Substitutions in a nanobody directed against an archaeal HEPN domain protein

The target is a HEPN domain-containing protein from a Candidatus Woesearchaeota archaeon: MKEEVRRWMKQAQEDYETAKFNFDGKKYKSAAFWCQQSAEKAFKALLIKKTNEFPRIHDLTKLAKLNGSPLRILELCAKVNPAYTASRYPDSPKKYTKKECGQIIKYCEEVLKWVKKKLNS

The starting design is a 118-residue nanobody: QVKLEESGGGLVQAGGSLRLSCAASGSTLSGYSIGWFRQAPGKEREFVADIKWSDGRTYYADSVKGRFTIYRDNYKNTVYLQMNSLKPEDTAVYYCNALDLSPGRFYWGQGTQVTVSS

Folding the sequences together gives this model.
């Protein structure tokens, strides 16, 4: 496995841990943001393995499509994807409840498991 | 609710060409990515190509790059997939897909069969 792929996947895992930390601290918008970042980096790691390149985009659904993700994974990415924009602007109308953010963490975890499986296959 | 209607499928010999059309109605498209997935018998539905409606940016699966071209007609609210240099492994039902980027909802057409004979 290329060192660059390993570094990106390590950062993806660290971002996921940051998401859980923020969730435990009741910072739900931030937790959702870090879930999006985690999934983004995981897909970029997989693209680097496939094509030796990574696109400069944040759209999880596009990254998932480019990685040939199954429909289930693409659907989860579509649910996590809005957290990127919603979290960057303080006046954003989107609020994340504990329940919504808990679901996003679970979706992110499932995406990471799928990416890890593809990286090791 | 966006509604999608595909057309243009059929039988073609290897090396040939087809153009698929997907007419979208029932919503403004500015928040959508619209494109194509395909499903061969016994396989999972897979991404082929899409176009982001707002800026025209396109993306392709590796298996079709250089052979397939996706483009739009803003006036007709229609997305086209030009498929050139067709191979038997391109045989599948092709589904038009619209993804409403926020809230992240998928809409599907009924599919059109593309069969590439050797």
């Amino acid at each position: 496995m290329k060192e660059e792929v390993r570094r990106w996947m390590k950062q993806a895992q660290e971002d996921y841990e940051t998401a859980k930390f923020n969730f435990d601290g009741k910072k739900y918008k931030s937790a959702a943001f870090w879930c999006q970042q985690s999934a983004e980096k995981a897909f970029k790691a997989l693209l680097i393995k496939k094509t030796n390149e990574f696109p400069r985009i944040h759209d999880l659904t596009k990254l998932a499509k480019l990685n040939g993700s199954p429909l289930r994974i693409l659907e989860l990415c579509a649910k996590v994807n809005p957290a990127y924009t919603a979290s960057r602007y303080p006046d954003s109308p989107k609020k994340y409840t504990k329940k919504e953010c808990g679901q996003i963490i679970k979706y992110c975890e499932e995406v990471l498991k799928w990416v890890k499986k593809k990286l090791n296959s | 609710q966006v509604k999608l209607e595909e057309s243009g499928g059929g039988l073609v010999q290897a090396g040939g060409s087809l153009r698929l059309s997907c007419a979208a109605s029932g919503s403004t498209l500015s928040g959508y990515s619209i494109g194509w997935f395909r499903q061969a018998p016994g396989k999972e539905r897979e991404f082929v190509a899409d176009i982001k409606w707002s800026d025209g940016r396109t993306y392709y699966a590796d298996s079709v790059k250089g052979r397939f071209t996706i483009y739009r007609d803003n006036y007709k609210n229609t997305v086209y997939l030009q498929m050139n240099s067709l191979k038997p492994e391109d045989t599948a039902v092709y589904y038009c897909n619209a993804l409403d980027l926020s809230p992240g909802r998928f809409y599907w057409g009924q599919g059109t069969q593309v069969t590439v004979s050797s």

The site is mostly helical. One stretch of the target presents T61, K62, K65 and L66, next to a loop bearing I57 and D59, and another runs from L71 through L74, E75, A78 and K79 to P82. In the starting design, CDR2 residue D50 forms salt bridges with target K62 and K65, and Y59 rests on K62. In CDR3, L99 meets target T61, while F106 covers L74, E75 and A78. The framework adds F37 against target K65 and L74, F47 against K65, and W108 against L71.

All structures and binding effects are computed, reflecting a prediction model's judgment of the interface and no measurement. Numbering is sequential along each chain, with no antibody scheme applied. Substitutions are always in the binder, and each variant is compared with the working design, the best one up to that point.

Variant 1. S33G+Y59W+P103G strongly underperforms the starting design in silico. No reliable pose emerges. Originally, CDR2 residue Y59 lies against target K62, while S33 in CDR1 and P103 in CDR3 only graze the surface. Tryptophan may be too large for that spot, or the two glycines may loosen their loops, but the effects cannot be separated.

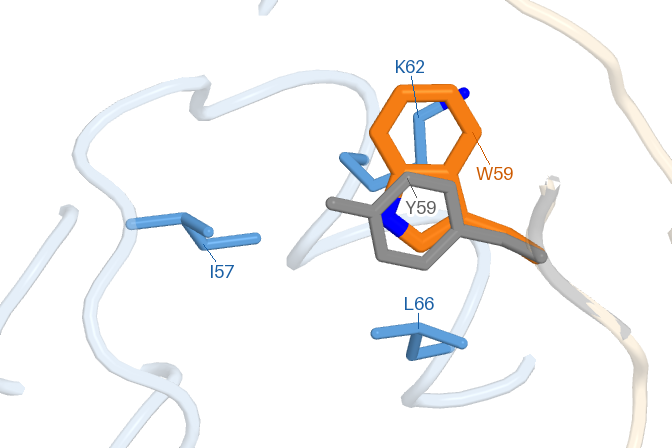
Y59W near target I57, K62 and L66, with the variant laid onto the earlier pose, the old side chain gray, the new one orange and target residues blue. Only one of the repeated predictions is pictured each time, with dashes for its possible hydrogen bonds; some don't hold up in repeat predictions, and the text doesn't count them.

Variant 2. P103E is predicted to bind better and becomes the working design. The proline only brushes target A78 and P82, whereas E103 makes a backbone hydrogen bond to K79. Binder R45 also gains contact with target L71, and L99 with A78, although F37 leaves K65. No salt bridge appears, so the benefit may come more from releasing proline's constraint on the CDR3 backbone than from adding charge.

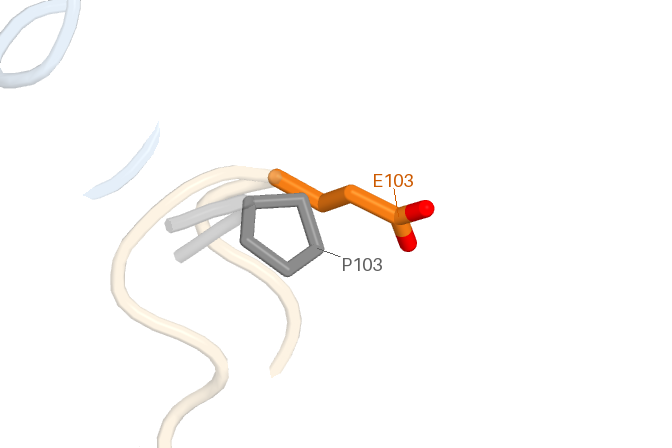
P103E, with no target residue close enough to be drawn.

Variant 3. L99A+L101S+E103S is disfavored by the calculation. Shortening L99 removes its packing against target T61 and A78, and S103 loses the hydrogen bond to K79. S101, like the leucine before it, makes only glancing contact. Binder F37 regains target K65, but F106 slips off E75. Smaller side chains appear to leave CDR3 with less hold on the helices.

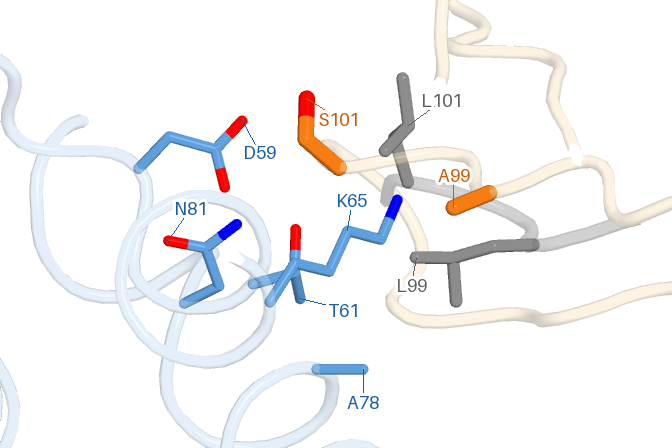
L99A and L101S, with target D59, T61, K65, A78 and N81.

Variant 4. R57W+F106K is predicted to bind far worse. The complex has no dependable pose. R57 in CDR2 has no steady contact to lose, whereas F106 spans target L74, E75 and A78. Trading that ring for a flexible, charged chain is the likelier cause, though the new tryptophan could contribute.

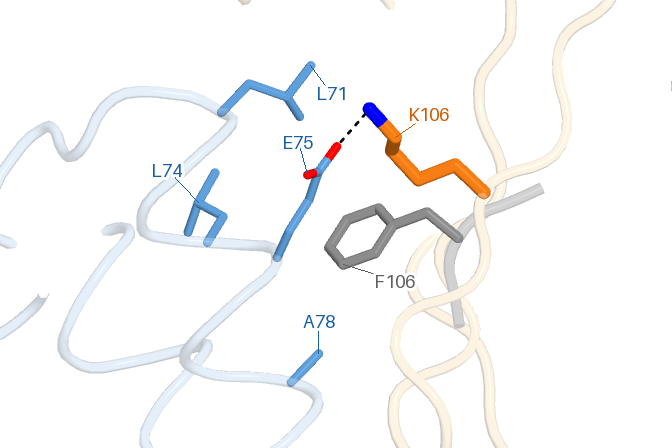
F106K, with target L71, L74, E75 and A78.

Variant 5. G104R is strongly disfavored. This CDR3 glycine barely reaches target A78 and K79, yet with arginine the binder can no longer be placed with confidence. There may be little room for a side chain, or the loop may need a backbone shape that glycine adopts easily. A positive charge near K79 could add to the cost.

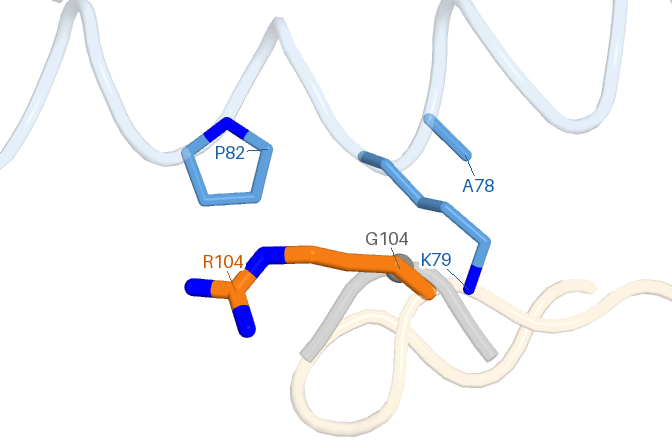
G104R, with target A78, K79 and P82.

Variant 6. R57L+L99F+R105Y underperforms by a wide margin in silico. Its binding mode is unresolved. Of the three original residues, only L99 is well engaged, against target T61 and A78; R105 skims K79 and R57 has no stable partner. Two new aromatic rings may crowd CDR3, but no single cause is established.

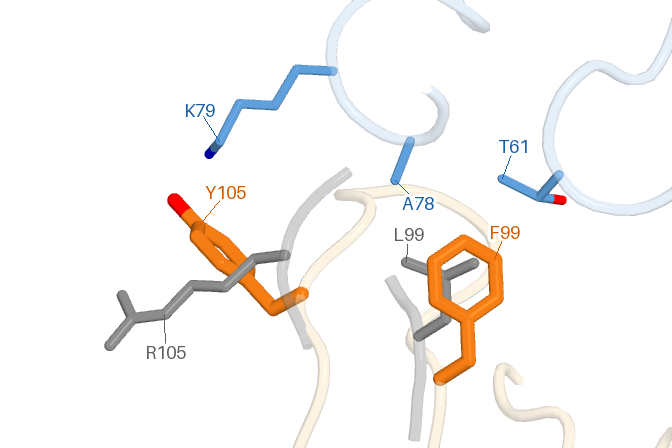
L99F and R105Y, with target T61, A78 and K79.

Variant 7. F106L is predicted to be very harmful. Leucine still meets target L74 and E75 but does not reach A78. Binder L99 also loses A78, while F37 regains K65. Because leucine is also nonpolar, the result suggests that this helix face needs the breadth of the phenyl ring as well as its hydrophobicity.

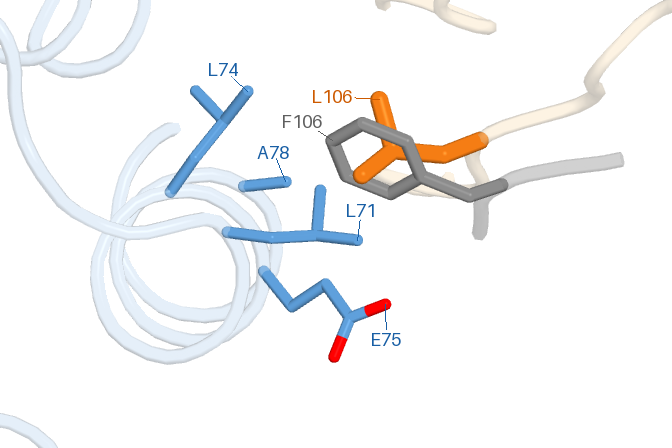
F106L, with target L71, L74, E75 and A78.

Variant 8. L101T leaves predicted binding about the same and is not adopted. Either side chain at this CDR3 position only grazes target P82, and the accompanying loss of contact between binder L99 and target A78 has no evident cost. Leucine seems to contribute little here.

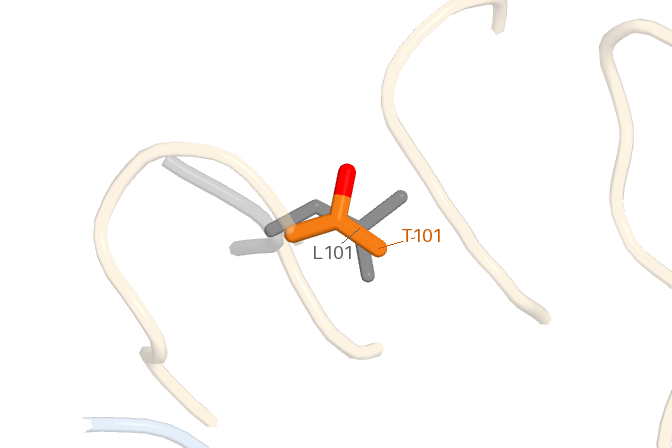
L101T, with no target residue close enough to be drawn.

Variant 9. S102Q+E103V+R105K is predicted to be harmless but no more helpful, so the working design stands. Position 102 stays at the fringe of target P82, K105 loses the arginine's faint contact with K79, and V103 merely brushes K79 in place of the hydrogen bond. Neither that bond nor the glutamate's charge appears indispensable, at least in this combination.

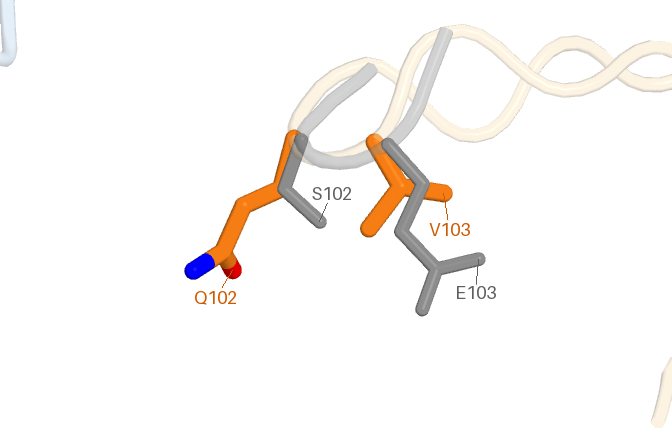
E103V and S102Q, with no target residue close enough to be drawn.

Variant 10. K52S+L101Q outperforms the working design in silico and replaces it. Q101 forms a hydrogen bond with target D59, which neither leucine nor the shorter serine and threonine provided. In CDR2, a lysine without steady contacts gives way to a serine just within reach of target K62, plausibly easing repulsion. Binder S33 now hydrogen-bonds to K62 and F37 returns to K65, while R45 loses L71 and L99 loses A78. Either substitution, or both, could account for the gain.

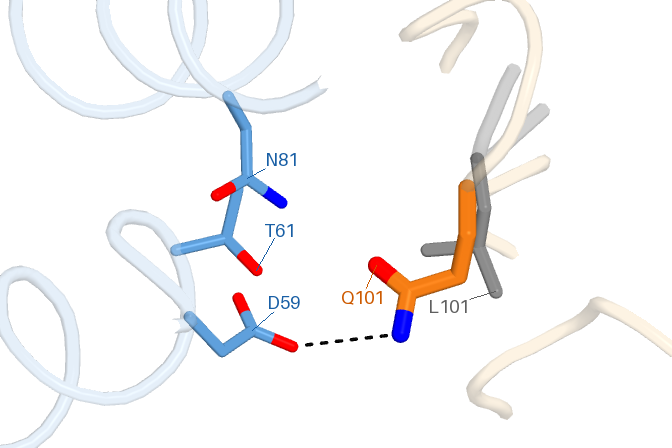
L101Q, with target D59, T61 and N81.

Variant 11. With L99F+G104D+F106N, predicted binding is much worse. No credible pose remains. The variant enlarges the side chain facing target T61, puts an acid in place of the glycine beside A78 and K79, and removes the ring covering L74, E75 and A78. The result agrees with the sensitivity already seen at binder positions 104 and 106, and says little about L99F alone.

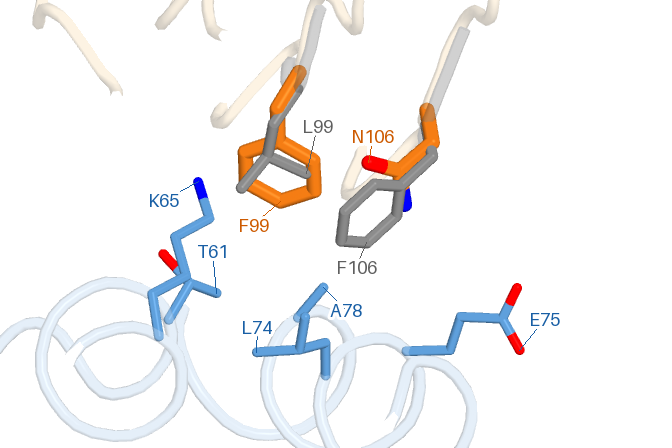
F106N and L99F near target T61, K65, L74, E75 and A78, with the variant laid onto the earlier pose.

Variant 12. G31K makes no appreciable difference to the calculation and is not kept. Neither residue at this CDR1 position engages the target steadily, which probably explains the tolerance. Binder F37 loses contact with target K65 without a clear penalty.

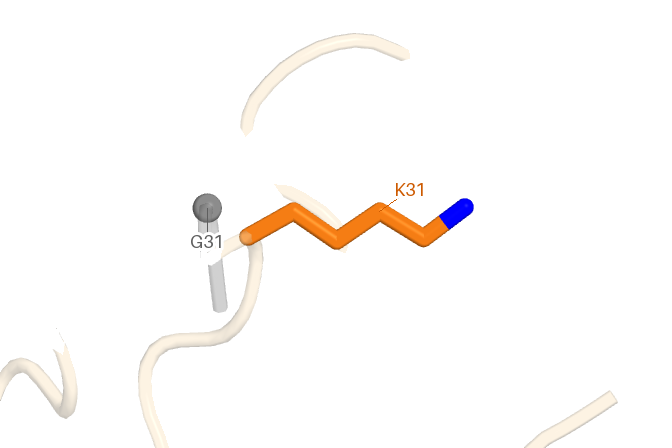
G31K, with no target residue close enough to be drawn.

Variant 13. The calculation heavily disfavors F106R. The ring's contacts with target L74, E75 and A78 give way to an uncertain pose. Arginine could in principle pair with E75, but the patch seems to need broad nonpolar coverage more than an opposite charge.

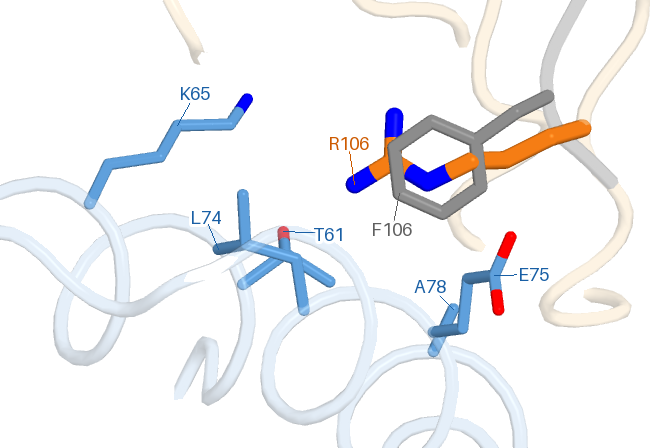
F106R, with target T61, K65, L74, E75 and A78.

Variant 14. S33D+W53A+R105K is favored by the calculation and becomes the working design. In CDR1, D33 turns the serine's hydrogen bond with target K62 into a salt bridge, although it also lies close to the like-charged target D59. Binder Q101 gains a hydrogen bond to target T61, and F37 and R45 both pick up L71. Positions 53 and 105 have no steady contacts before or after. The salt bridge is a plausible source of the gain, but S33D is not tested alone.

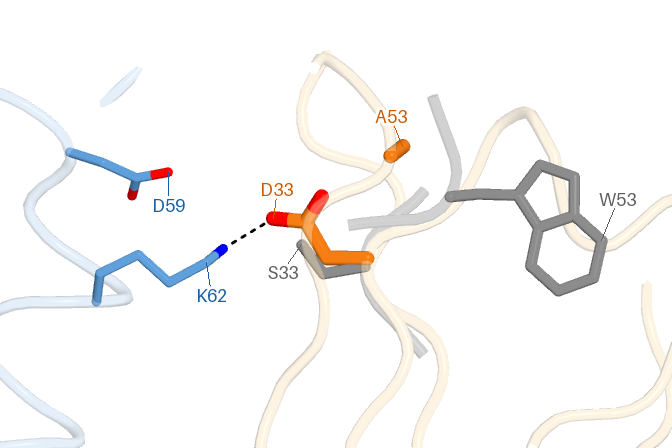
S33D and W53A, with target D59 and K62.

Variant 15. I34M is neutral in silico and is not carried forward. Neither side chain at this CDR1 position has a lasting target contact, so the exchange of one nonpolar residue for another probably goes unnoticed at the interface.

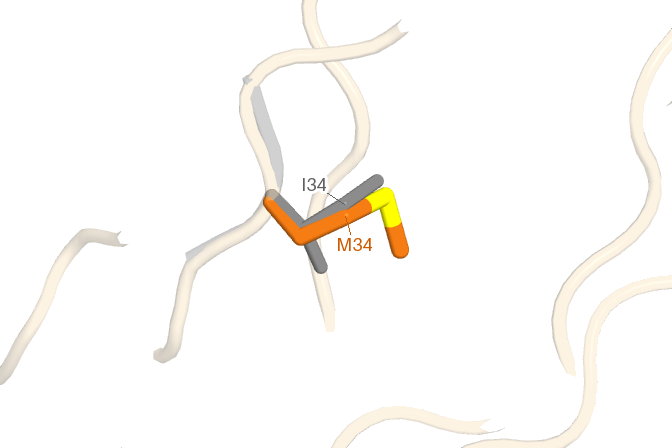
I34M, with no target residue close enough to be drawn.

Variant 16. Y59F+S102P is predicted to bind about as well as the working design, which stays in place. Binder Y59 by now lies against target I57, K62 and L66, and phenylalanine keeps all three contacts, suggesting that the hydroxyl is dispensable. P102 only skims target P82, as the serine does.

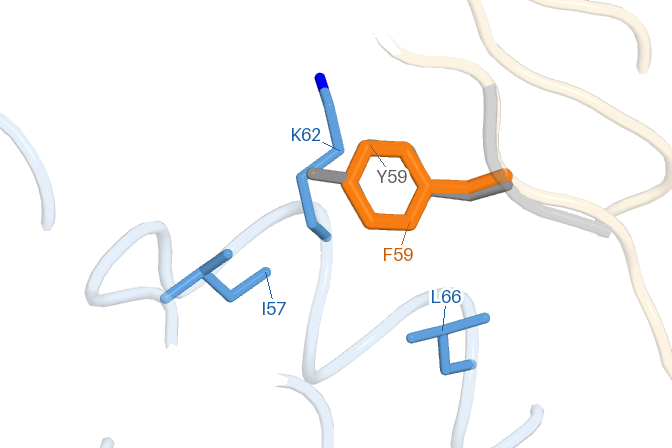
Y59F, with target I57, K62 and L66.

Variant 17. Y59E+E103R+G104D falls far below the working design in silico. The model finds no convincing pose. The variant removes the ring from target I57, K62 and L66, places a positive charge near K79, and replaces the sensitive G104. Any of these could be damaging.

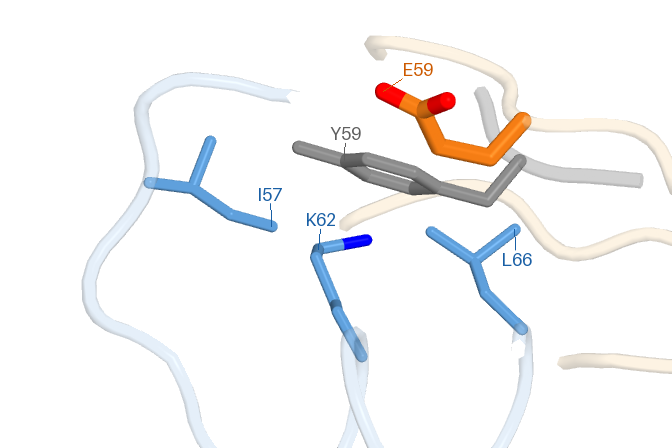
Y59E, with target I57, K62 and L66.

Variant 18. R57Y+Y59F+E103D is predicted to bind worse. F59 retains its contacts, and D103 keeps the backbone hydrogen bond to target K79. Y57 loses the arginine's light touch on target P55 and I57, and binder D50 no longer packs against K62, though S52 gains a hydrogen bond to it. These small shifts do not clearly explain the decline.

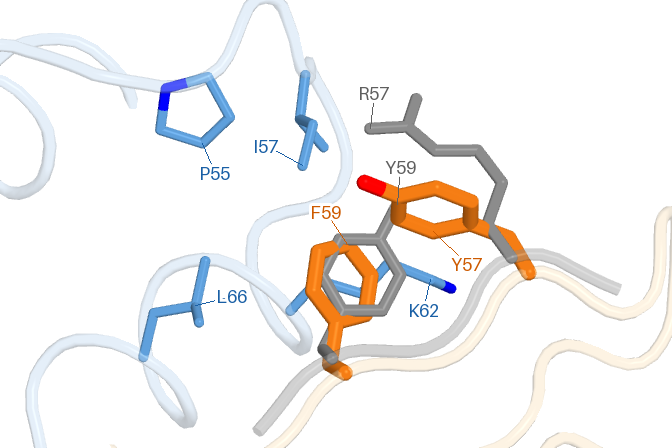
Y59F and R57Y, with target P55, I57, K62 and L66.

Variant 19. D50E+S52P+Y59F underperforms in silico. E50 preserves the salt bridges to target K62 and K65, P52 grazes K62 as before, and F59 keeps its packing. The visible loss is the hydrogen bond from binder Q101 to target T61. Since Y59F is tolerated in variant 16, the longer acid or the proline may be shifting the fit.

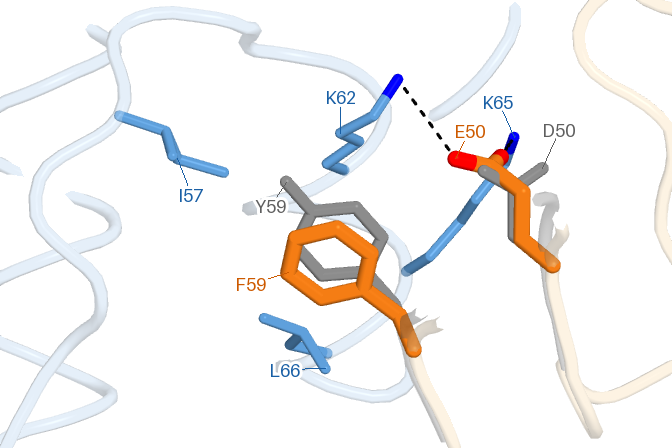
Y59F and D50E, with target I57, K62, K65 and L66.

The best design overall is variant 14, which carries S33D+K52S+W53A+L101Q+P103E+R105K. It has a confidently modelled interface and is predicted to bind far better than the starting design: QVKLEESGGGLVQAGGSLRLSCAASGSTLSGYDIGWFRQAPGKEREFVADISASDGRTYYADSVKGRFTIYRDNYKNTVYLQMNSLKPEDTAVYYCNALDQSEGKFYWGQGTQVTVSS

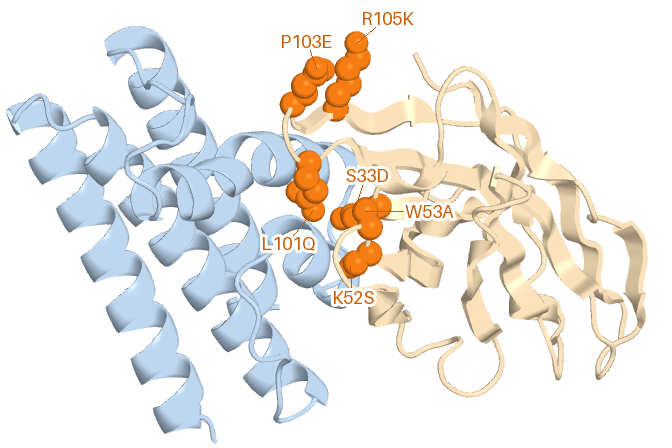
The final complex, with the target pale blue, the binder pale orange and the side chains that differ from the start as orange spheres.

The predictions favor a binder that pairs acids with the target's lysines and covers its nonpolar helix faces. Binder D50 bridges target K62 and K65, D33 adds a second bridge to K62, and framework D62 pairs with target K50. Binder Q101 supplies a polar side chain long enough to hydrogen-bond with target D59, T61 and N81, while L99 rests on T61. Binder position 59 suits tyrosine or phenylalanine against target I57, K62 and L66. Framework F37, R45, F47 and W108, never varied, together cover target K65, L71 and L74.

The clearest predicted preferences lie in CDR3: phenylalanine at 106 over target L74, E75 and A78, glycine at 104, and glutamate rather than proline at 103, where valine also seems tolerable. Binder positions 31, 34 and 102 accept some change without benefit. The calculations argue most strongly against a smaller or charged residue at 106 and arginine at 104. More tentatively, because the evidence comes from combined substitutions, they also discourage resizing L99, putting tryptophan or glutamate at 59, and lengthening D50 alongside a proline at 52.